# Swapping side chains in a minibinder for an HD domain-containing protein

The target is an HD domain-containing protein from Acidovorax.

Target sequence: PHAVALALWYHDAIYWPWSKHNEERSADWASRFILGQGLPPTLAQTVHQHILDTRHTPGPLTGDAQWVVDIDLSILGQSDAVYRQFERNVRREYFFVRWPRYVAGRSAVLQGFLDRPRIYGTELFYQRYEAQARTNLSHALEALREGRLYG

Starting binder: SAFREFNDRLLERLLAGEPLPALREMIAEARRTGHAEELVEYARDELSEPIKKLDITDEELNEIGEEFYELFQ

A model of the two together, with the target as the first chain:
Amino acid sequence: PHAVALALWYHDAIYWPWSKHNEERSADWASRFILGQGLPPTLAQTVHQHILDTRHTPGPLTGDAQWVVDIDLSILGQSDAVYRQFERNVRREYFFVRWPRYVAGRSAVLQGFLDRPRIYGTELFYQRYEAQARTNLSHALEALREGRLYG
Amino acid sequence: SAFREFNDRLLERLLAGEPLPALREMIAEARRTGHAEELVEYARDELSEPIKKLDITDEELNEIGEEFYELFQ
């Protein structure tokens, strides 16, 4: 029972869960973002398709897969206000997990990102989001250590 | 399944503005029928999005989390 709840928690928290509604919106956003950066249309199409297939795309990272991962993690690097709402939404998504267990699990996930030499694998996302993401994660982690939700 | 259909009807009530009573009835039915693990899966699959928009406080949400935990005791 605890193992089931924890496994569900880690699965969603580590790999941004794609819902069927979110998959289409994410794929469209990614395509427009890539094209807006002046990058090749074939890259936009490839990333678009990868996002649509995310429920069936576990495997090692390739160059194109790095774009998908970075896009998925872009929420971490958003403004303070947007990130706070994201942390609030994550807590709500896991409402069936007791608060002390949530704090322990979420803290481990946030620390895991901070422990990486780089959160983002592509240079574009790294330059754009890395600093803000580390700030957001640090704030959220400190709040959890104080028994508070950052959102 | 009958368990699934029961929860789907409660989901309609939850969305209609009765979130706490509906959640508590889902928990009570899961306890009565021995479907605790299935309810957690239902919560992940069907409740994770609606719960984000519900007009309930963080304290009320934490209480529900404790009630879910009690299913496994």
């Amino acid at each position: 029972p605890h193992a089931v709840a924890l496994a569900l928690w880690y699965h969603d928290a580590i790999y941004w869960p794609w819902s069927k509604h979110n998959e289409e919106r994410s794929a469209d956003w990614a395509s427009r973002f890539i094209l807006g950066q002046g990058l090749p249309p074939t890259l936009a199409q490839t990333v678009h398709q990868h996002i649509l297939d995310t429920r069936h795309t576990p495997g090692p990272l390739t160059g194109d897969a790095q774009w998908v991962v970075d896009i998925d993690l872009s929420i971490l690097g958003q403004s303070d206000a947007v990130y706070r709402q994201f942390e609030r939404n994550v807590r709500r998504e896991y409402f069936f997990v007791r608060w002390p267990r949530y704090v322990a699990g979420r803290s481990a996930v946030l620390q895991g990102f901070l422990d990486r030499p780089r959160i983002y694998g592509t240079e574009l996302f790294y330059q754009r989001y890395e600093a803000q993401a580390r700030t957001n994660l640090s704030h959220a982690l400190e709040a959890l250590r104080e028994g508070r939700l950052y959102g | 399944s009958a368990f699934r259909e029961f929860n789907d009807r409660l989901l309609e009530r939850l969305l209609a503005g009765e979130p706490l009573p509906a959640l508590r009835e889902m928990i009570a039915e899961a306890r009565r029928t021995g479907h605790a693990e299935e309810l957690v899966e239902y919560a992940r699959d069907e409740l994770s999005e609606p719960i984000k928009k519900l007009d309930i406080t963080d304290e009320e949400l934490n209480e529900i989390g404790e009630e879910f935990y009690e299913l496994f005791q």

Every structure and outcome here comes from computation, with no experimental measurement behind it.

## The helix 3 and helix 4 face

Problem 1. Binder Ser48 rests against target Glu93, and binder Glu66 forms a salt bridge with target Arg98. How does S48A/E66Q compare with the parent, meaning the best design so far?

Solution. The predicted effect is strongly negative, and no reliable binding pose emerges. Losing the charge pair is a plausible cause, though the two swaps cannot be separated. The starting design remains the parent.

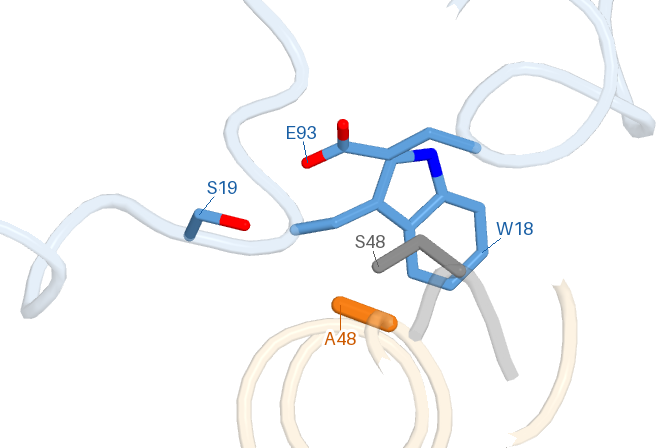
S48A near target Trp18, Ser19 and Glu93, with the old side chain gray, the new one orange and target residues blue. The close-ups each come from a single predicted structure, whose polar contacts are dashed; the text counts only contacts that most of the models share.

Problem 2. Binder Phe68, on helix 4, lies against target Phe95 and Phe96. What does F68L do?

Solution. It underperforms in silico and is dropped. Leu68 reaches only Phe96, and binder Leu23 and Leu47 also lose Phe95. The larger ring probably organizes the whole hydrophobic cluster.

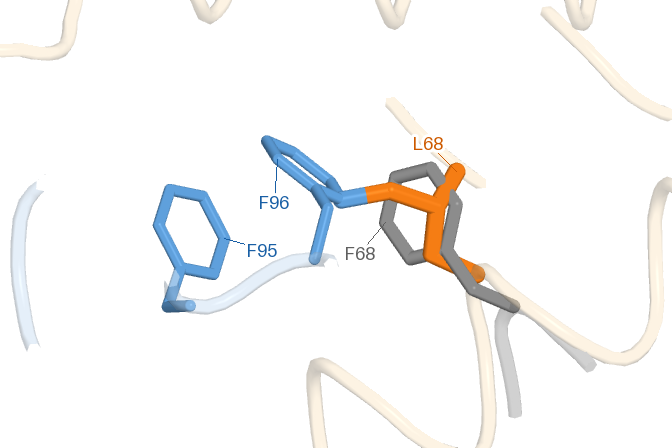
F68L beside target Phe95 and Phe96.

Problem 3. What if the same Phe68, with its two aromatic partners, undergoes F68N?

Solution. The result is a large predicted loss, with no trustworthy pose, so Phe68 stays. A short polar amide likely covers the target's rings poorly and lacks hydrogen-bond partners there.

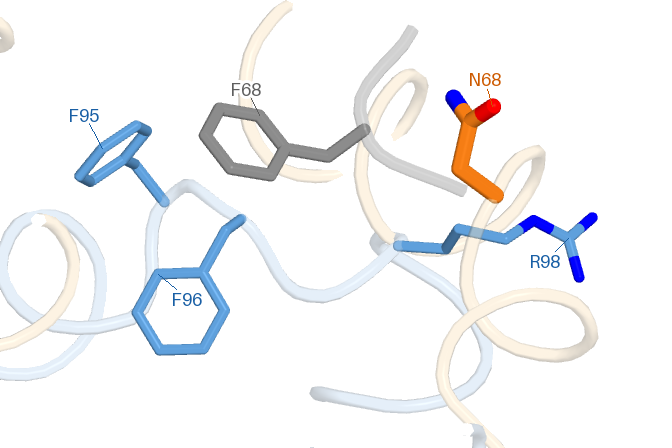
F68N laid onto the parent's pose, with target Phe95, Phe96 and Arg98.

Problem 4. Binder Ile51 touches target Arg92 and Phe95 and makes a backbone hydrogen bond to Arg92. Binder Gly65 only grazes target Phe95, Phe96 and Arg98. How does I51M/G65A fare?

Solution. The pair is computed to be favorable and enters the parent. Met51 keeps the old contacts, while Ala65 and binder Arg44 now meet Phe96. Alanine may fill a small gap and steady the helix, but neither swap is tested alone.

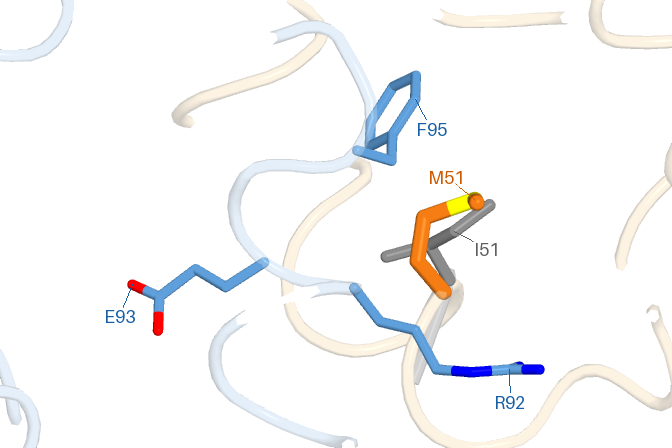
I51M with target Arg92, Glu93 and Phe95.

Problem 5. Binder Asn62 hydrogen-bonds to target Arg91, and binder Ala65 sits against target Phe96. What follows from N62F/A65V?

Solution. This round underperforms badly in silico, yields no dependable complex and is discarded. Phenylalanine cannot keep the side-chain hydrogen bond, and branched valine may crowd a space that fits alanine.

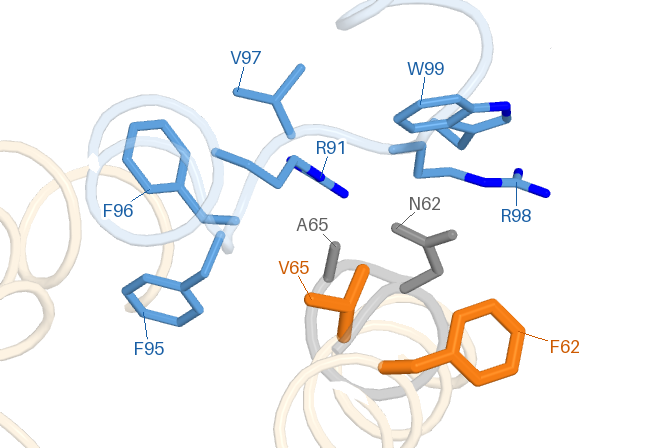
N62F/A65V among target Arg91, Phe95, Phe96, Val97, Arg98 and Trp99.

Problem 6. Binder Ala43 touches target Phe95 and Phe96, while binder Glu66 pairs with target Arg98. What is the effect of A43G/E66K?

Solution. A large predicted loss leaves the parent unchanged, and the variant's placement is uncertain. Glycine removes a packing methyl group and lysine puts a positive charge beside arginine; either could be responsible.

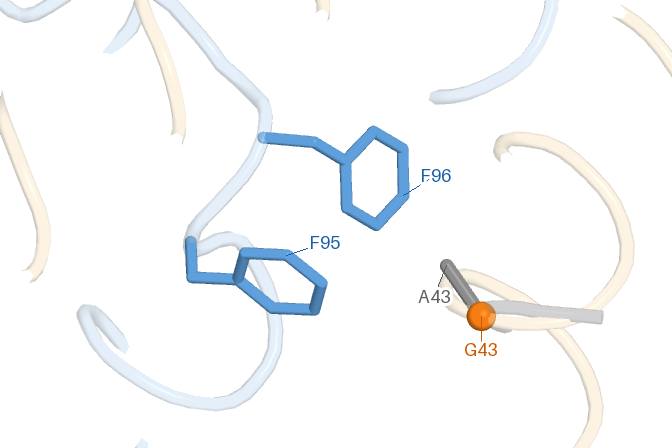
A43G laid onto the parent's pose, with target Phe95 and Phe96.

Problem 7. Binder Arg44 leans on target Phe96, and binder Tyr69 on target Arg98. How does R44H/Y69D compare?

Solution. It outperforms the parent in silico and replaces it. His44 keeps Phe96, adds target Tyr94 and hydrogen-bonds to target Asp12, and binder Val40 regains contact with Phe96. Asp69 still touches Arg98. Its negative charge may suit that neighbor, although no salt bridge appears and the credit cannot be divided.

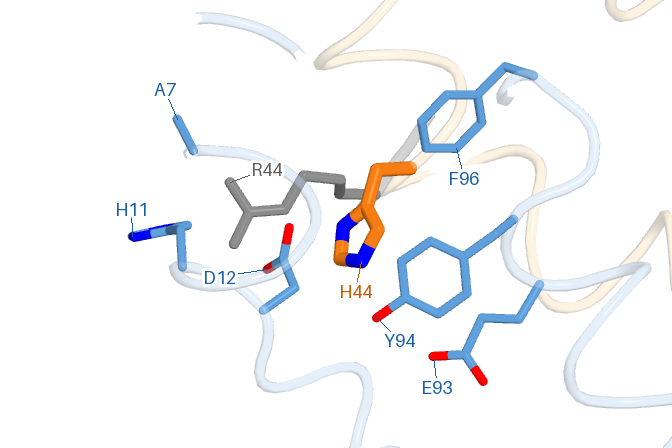
R44H with target His11, Asp12, Tyr94 and Phe96.

Problem 8. In this parent, binder Asp58 only brushes target Arg92 and Leu149, and binder Phe68 contacts target Phe95 and Phe96. What does D58I/F68Y do?

Solution. The predicted effect is sharply negative, no credible pose is found, and neither swap is kept. Tyrosine may bury a hydroxyl in a nonpolar cluster, while isoleucine removes a negative charge near arginine.

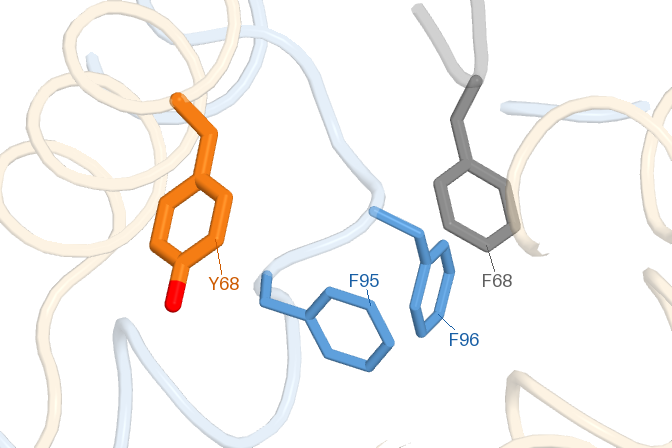
F68Y laid onto the parent's pose, with target Phe95 and Phe96.

Problem 9. Binder Leu61 nestles against target Arg91, Arg92 and Phe95. What happens with its isomer, in L61I?

Solution. This is a predicted gain, and Ile61 joins the parent. It keeps the same partners, and binder Ala65 picks up target Val97. However, binder Met51 and Leu54 lose their backbone hydrogen bonds to Arg92, and binder Ile64 slips off Phe95. The new branching may fit better, but the contacts alone do not explain the gain.

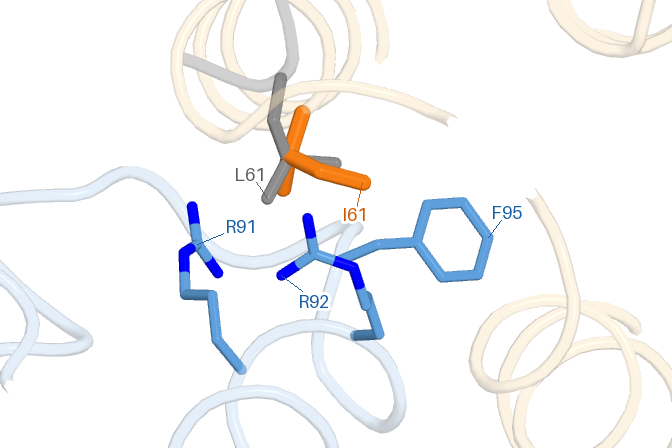
L61I against target Arg91, Arg92 and Phe95.

## The rim and the Arg98 side

Problem 10. Neither binder Glu5, on helix 1, nor binder Asp45, on helix 3, has a lasting contact with the target. What comes of E5A/D45N?

Solution. The predicted effect is neutral, and the parent stands. Ala5 stays clear and Asn45 only skims target His21, so both positions seem peripheral.

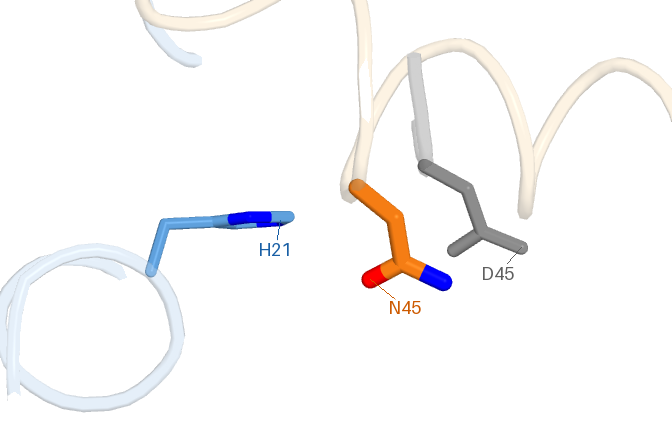
D45N near target His21.

Problem 11. Binder Ile64 lightly touches target Phe95, and binder Asp69 lies against target Arg98. How does I64V/D69E fare?

Solution. It is computed to be highly unfavorable and is rejected, with no reliable pose to inspect. Both swaps preserve chemical character, so size may matter: valine could loosen the binder's own packing, or glutamate could sit differently against Arg98.

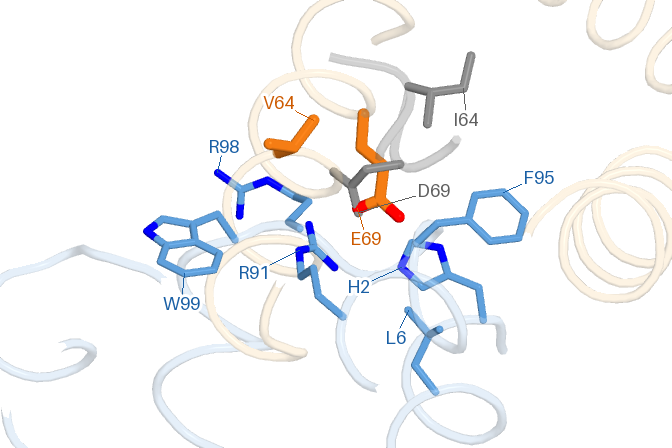
I64V/D69E laid onto the parent's pose, with target residues including Phe95 and Arg98.

Problem 12. Binder Glu49 makes only glancing contact with target His21. What does E49D do?

Solution. It brings a large predicted loss and an unresolved binding mode, so Glu49 stays. That faint contact does not explain the result. Aspartate's weaker preference for helices might disturb helix 3.

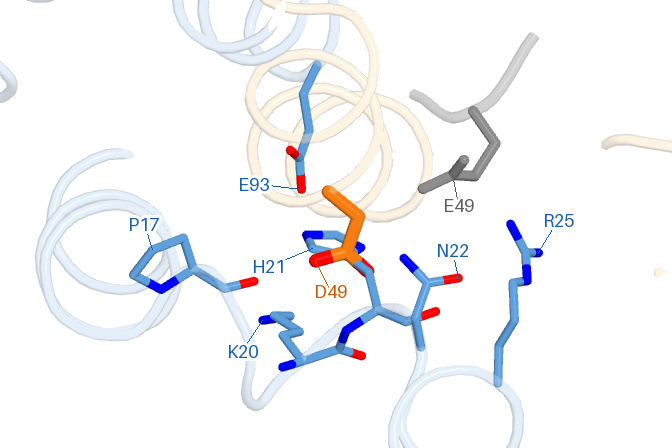
E49D laid onto the parent's pose, near target Lys20, His21 and Glu93.

Problem 13. Binder Glu37 has no regular target partner, while binder Ala43 touches target Phe95 and Phe96. What is the result of E37A/A43N?

Solution. The variant underperforms severely in silico, cannot be placed with confidence and is set aside. Asparagine is probably too large and polar for this spot, though E37A may contribute.

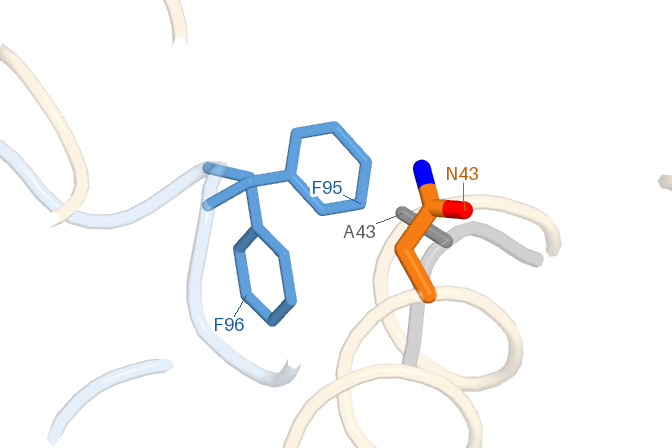
A43N laid onto the parent's pose, with target Phe95 and Phe96.

Problem 14. Binder Glu66 and Asp69 both touch target Arg98, the former through a salt bridge. How does E66V/D69Q compare?

Solution. The predicted effect is heavily negative, with no convincing pose, and both acids are retained. Arg98 loses its two negatively charged neighbors. Rounds 1 and 6 also suggest that Glu66 matters, though each changes a second residue too.

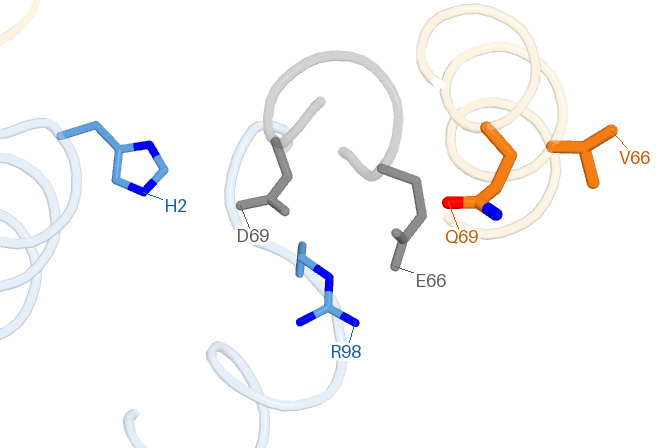
E66V/D69Q laid onto the parent's pose, with target His2 and Arg98.

## Around Phe95 and along the flanks

Problem 15. Binder Leu47 sits against target Phe95. What does L47W do?

Solution. The swap is computed to be unfavorable and is not adopted. Trp47 still meets Phe95, and binder His44 gains target Tyr94, so the contacts offer no explanation. The bulky indole may strain the surrounding packing.

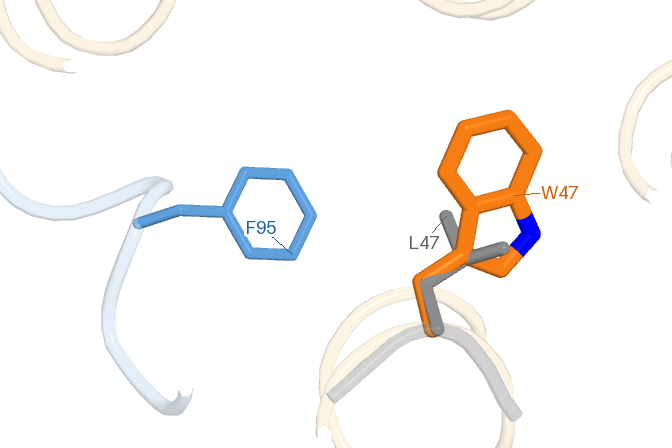
L47W beside target Phe95.

Problem 16. Binder Leu10, on helix 1, makes no consistent contact with the target. What follows from L10Q?

Solution. It roughly ties in silico, so the parent is kept. Gln10 also stays away from the target. Binder Met51 and Leu54 recover their backbone bonds to target Arg92, and binder Ile64 returns to target Phe95. Meanwhile, binder Asp58 loses a salt bridge to Arg92, and binder Ile61 leaves target Arg91. These shifts may cancel out.

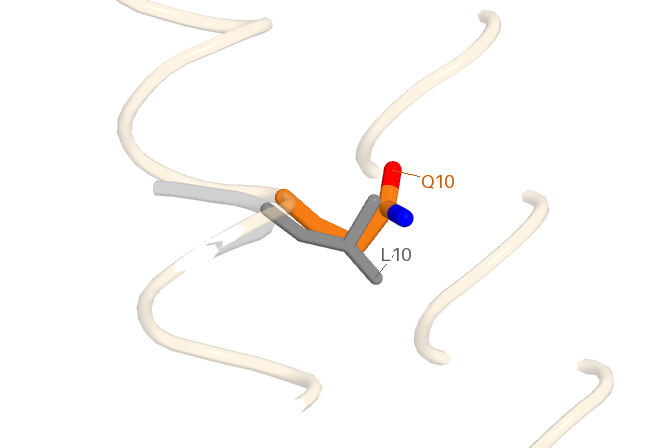
L10Q, with no target residue close enough to be drawn.

Problem 17. Binder Glu37 lacks a stable target contact, and binder Phe72 just grazes target His2. How does E37Y/F72Q fare?

Solution. A large predicted loss rules it out, and no dependable pose is obtained. The old contacts do not account for this. Phe72 may support the binder's fold, or tyrosine may crowd the start of the target chain.

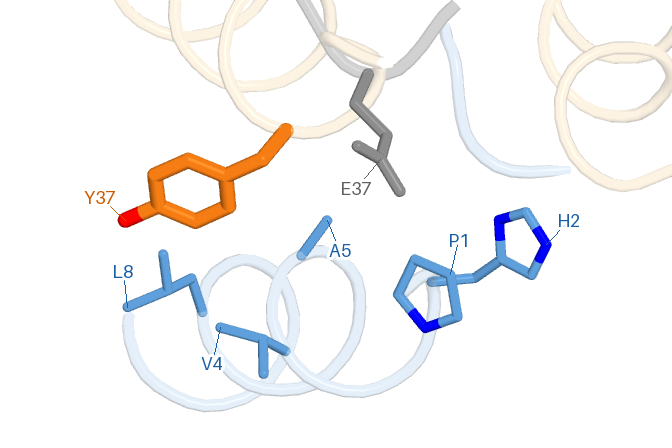
E37Y near target Pro1, His2, Val4, Ala5 and Leu8.

Problem 18. Binder Asn62 hydrogen-bonds to target Arg91 and now also touches target Trp99, while binder Phe72 skims target His2. What does N62L/F72L do?

Solution. The predicted effect is negative, and the parent holds. Leu62 keeps Trp99 but loses the hydrogen bond, Leu72 has no lasting contact, and binder Ile61 loses Arg91. Binder Ser48 gains a hydrogen bond to the backbone of target Glu93, and binder Met51 and Leu54 regain theirs to target Arg92. These apparently fail to offset the weaker hold on Arg91 or the change at position 72.

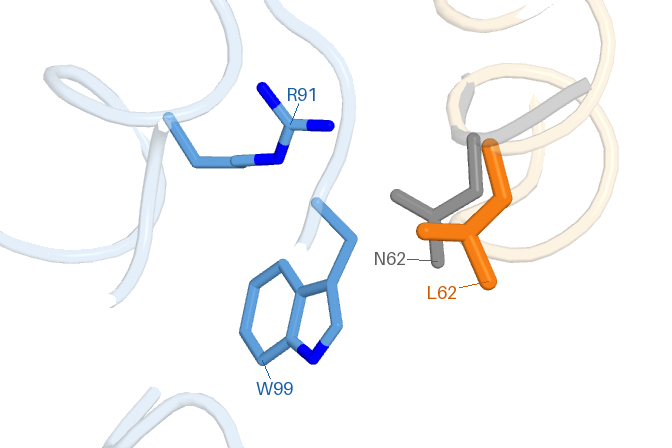
N62L with the parent laid onto the new pose, beside target Arg91 and Trp99.

Problem 19. Binder Leu23, on helix 2, touches target Phe95, and binder Ile61 touches target Arg91, Arg92 and Phe95. What comes of L23V/I61A?

Solution. The pair is computed to be very unfavorable, gives no trustworthy complex and is dropped. Shortening both side chains probably leaves gaps around Phe95.

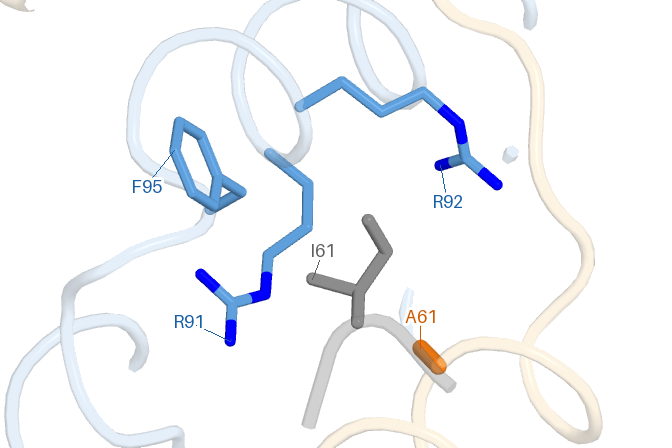
I61A laid onto the parent's pose, with target Arg91, Arg92 and Phe95.

## What the target wants from a binder

The best design overall comes from round 9 and carries R44H/I51M/L61I/G65A/Y69D. It far outperforms the start in silico, and its interface is predicted with confidence.

Final binder: SAFREFNDRLLERLLAGEPLPALREMIAEARRTGHAEELVEYAHDELSEPMKKLDITDEEINEIAEEFDELFQ

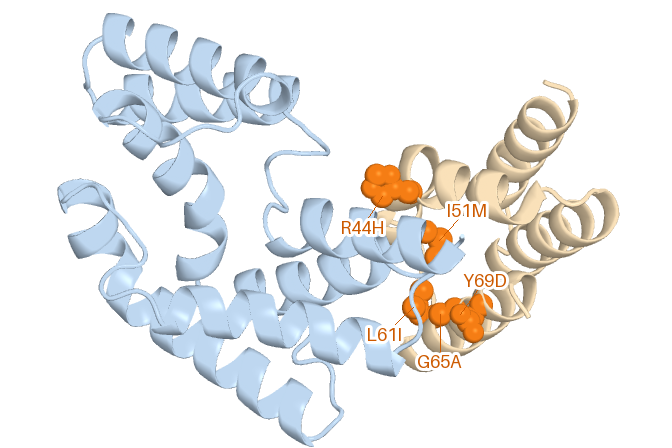
The whole final complex, with the target pale blue, the binder pale orange and side chains that differ from the start as orange spheres.

The predictions favor a snug, largely nonpolar cradle for the target's loop residues Phe95 and Phe96. Binder Leu23, Leu47, Met51 and Ile61 surround Phe95, while Val40, His44 and Ala65 meet Phe96. Ala43 and Phe68 touch both rings. Single swaps support phenylalanine at 68, isoleucine over leucine at 61 and leucine over tryptophan at 47. Paired swaps suggest keeping alanine at 43 and 65.

Around this center, the models favor complementary polar groups. Binder Glu66 and Asp69 flank target Arg98, binder Asp58 and the Ile56 backbone engage target Arg92, binder Asn62 hydrogen-bonds to target Arg91, and binder Lys52 pairs with target Glu93.

The predictions argue against adding polar groups or excess bulk to the cradle, hollowing it out, or removing the negative charge facing Arg98. Binder positions 5, 10 and 45 tolerate the swaps tried, but sparse contact does not guarantee freedom: even shortening Glu49 to aspartate brings a large predicted loss.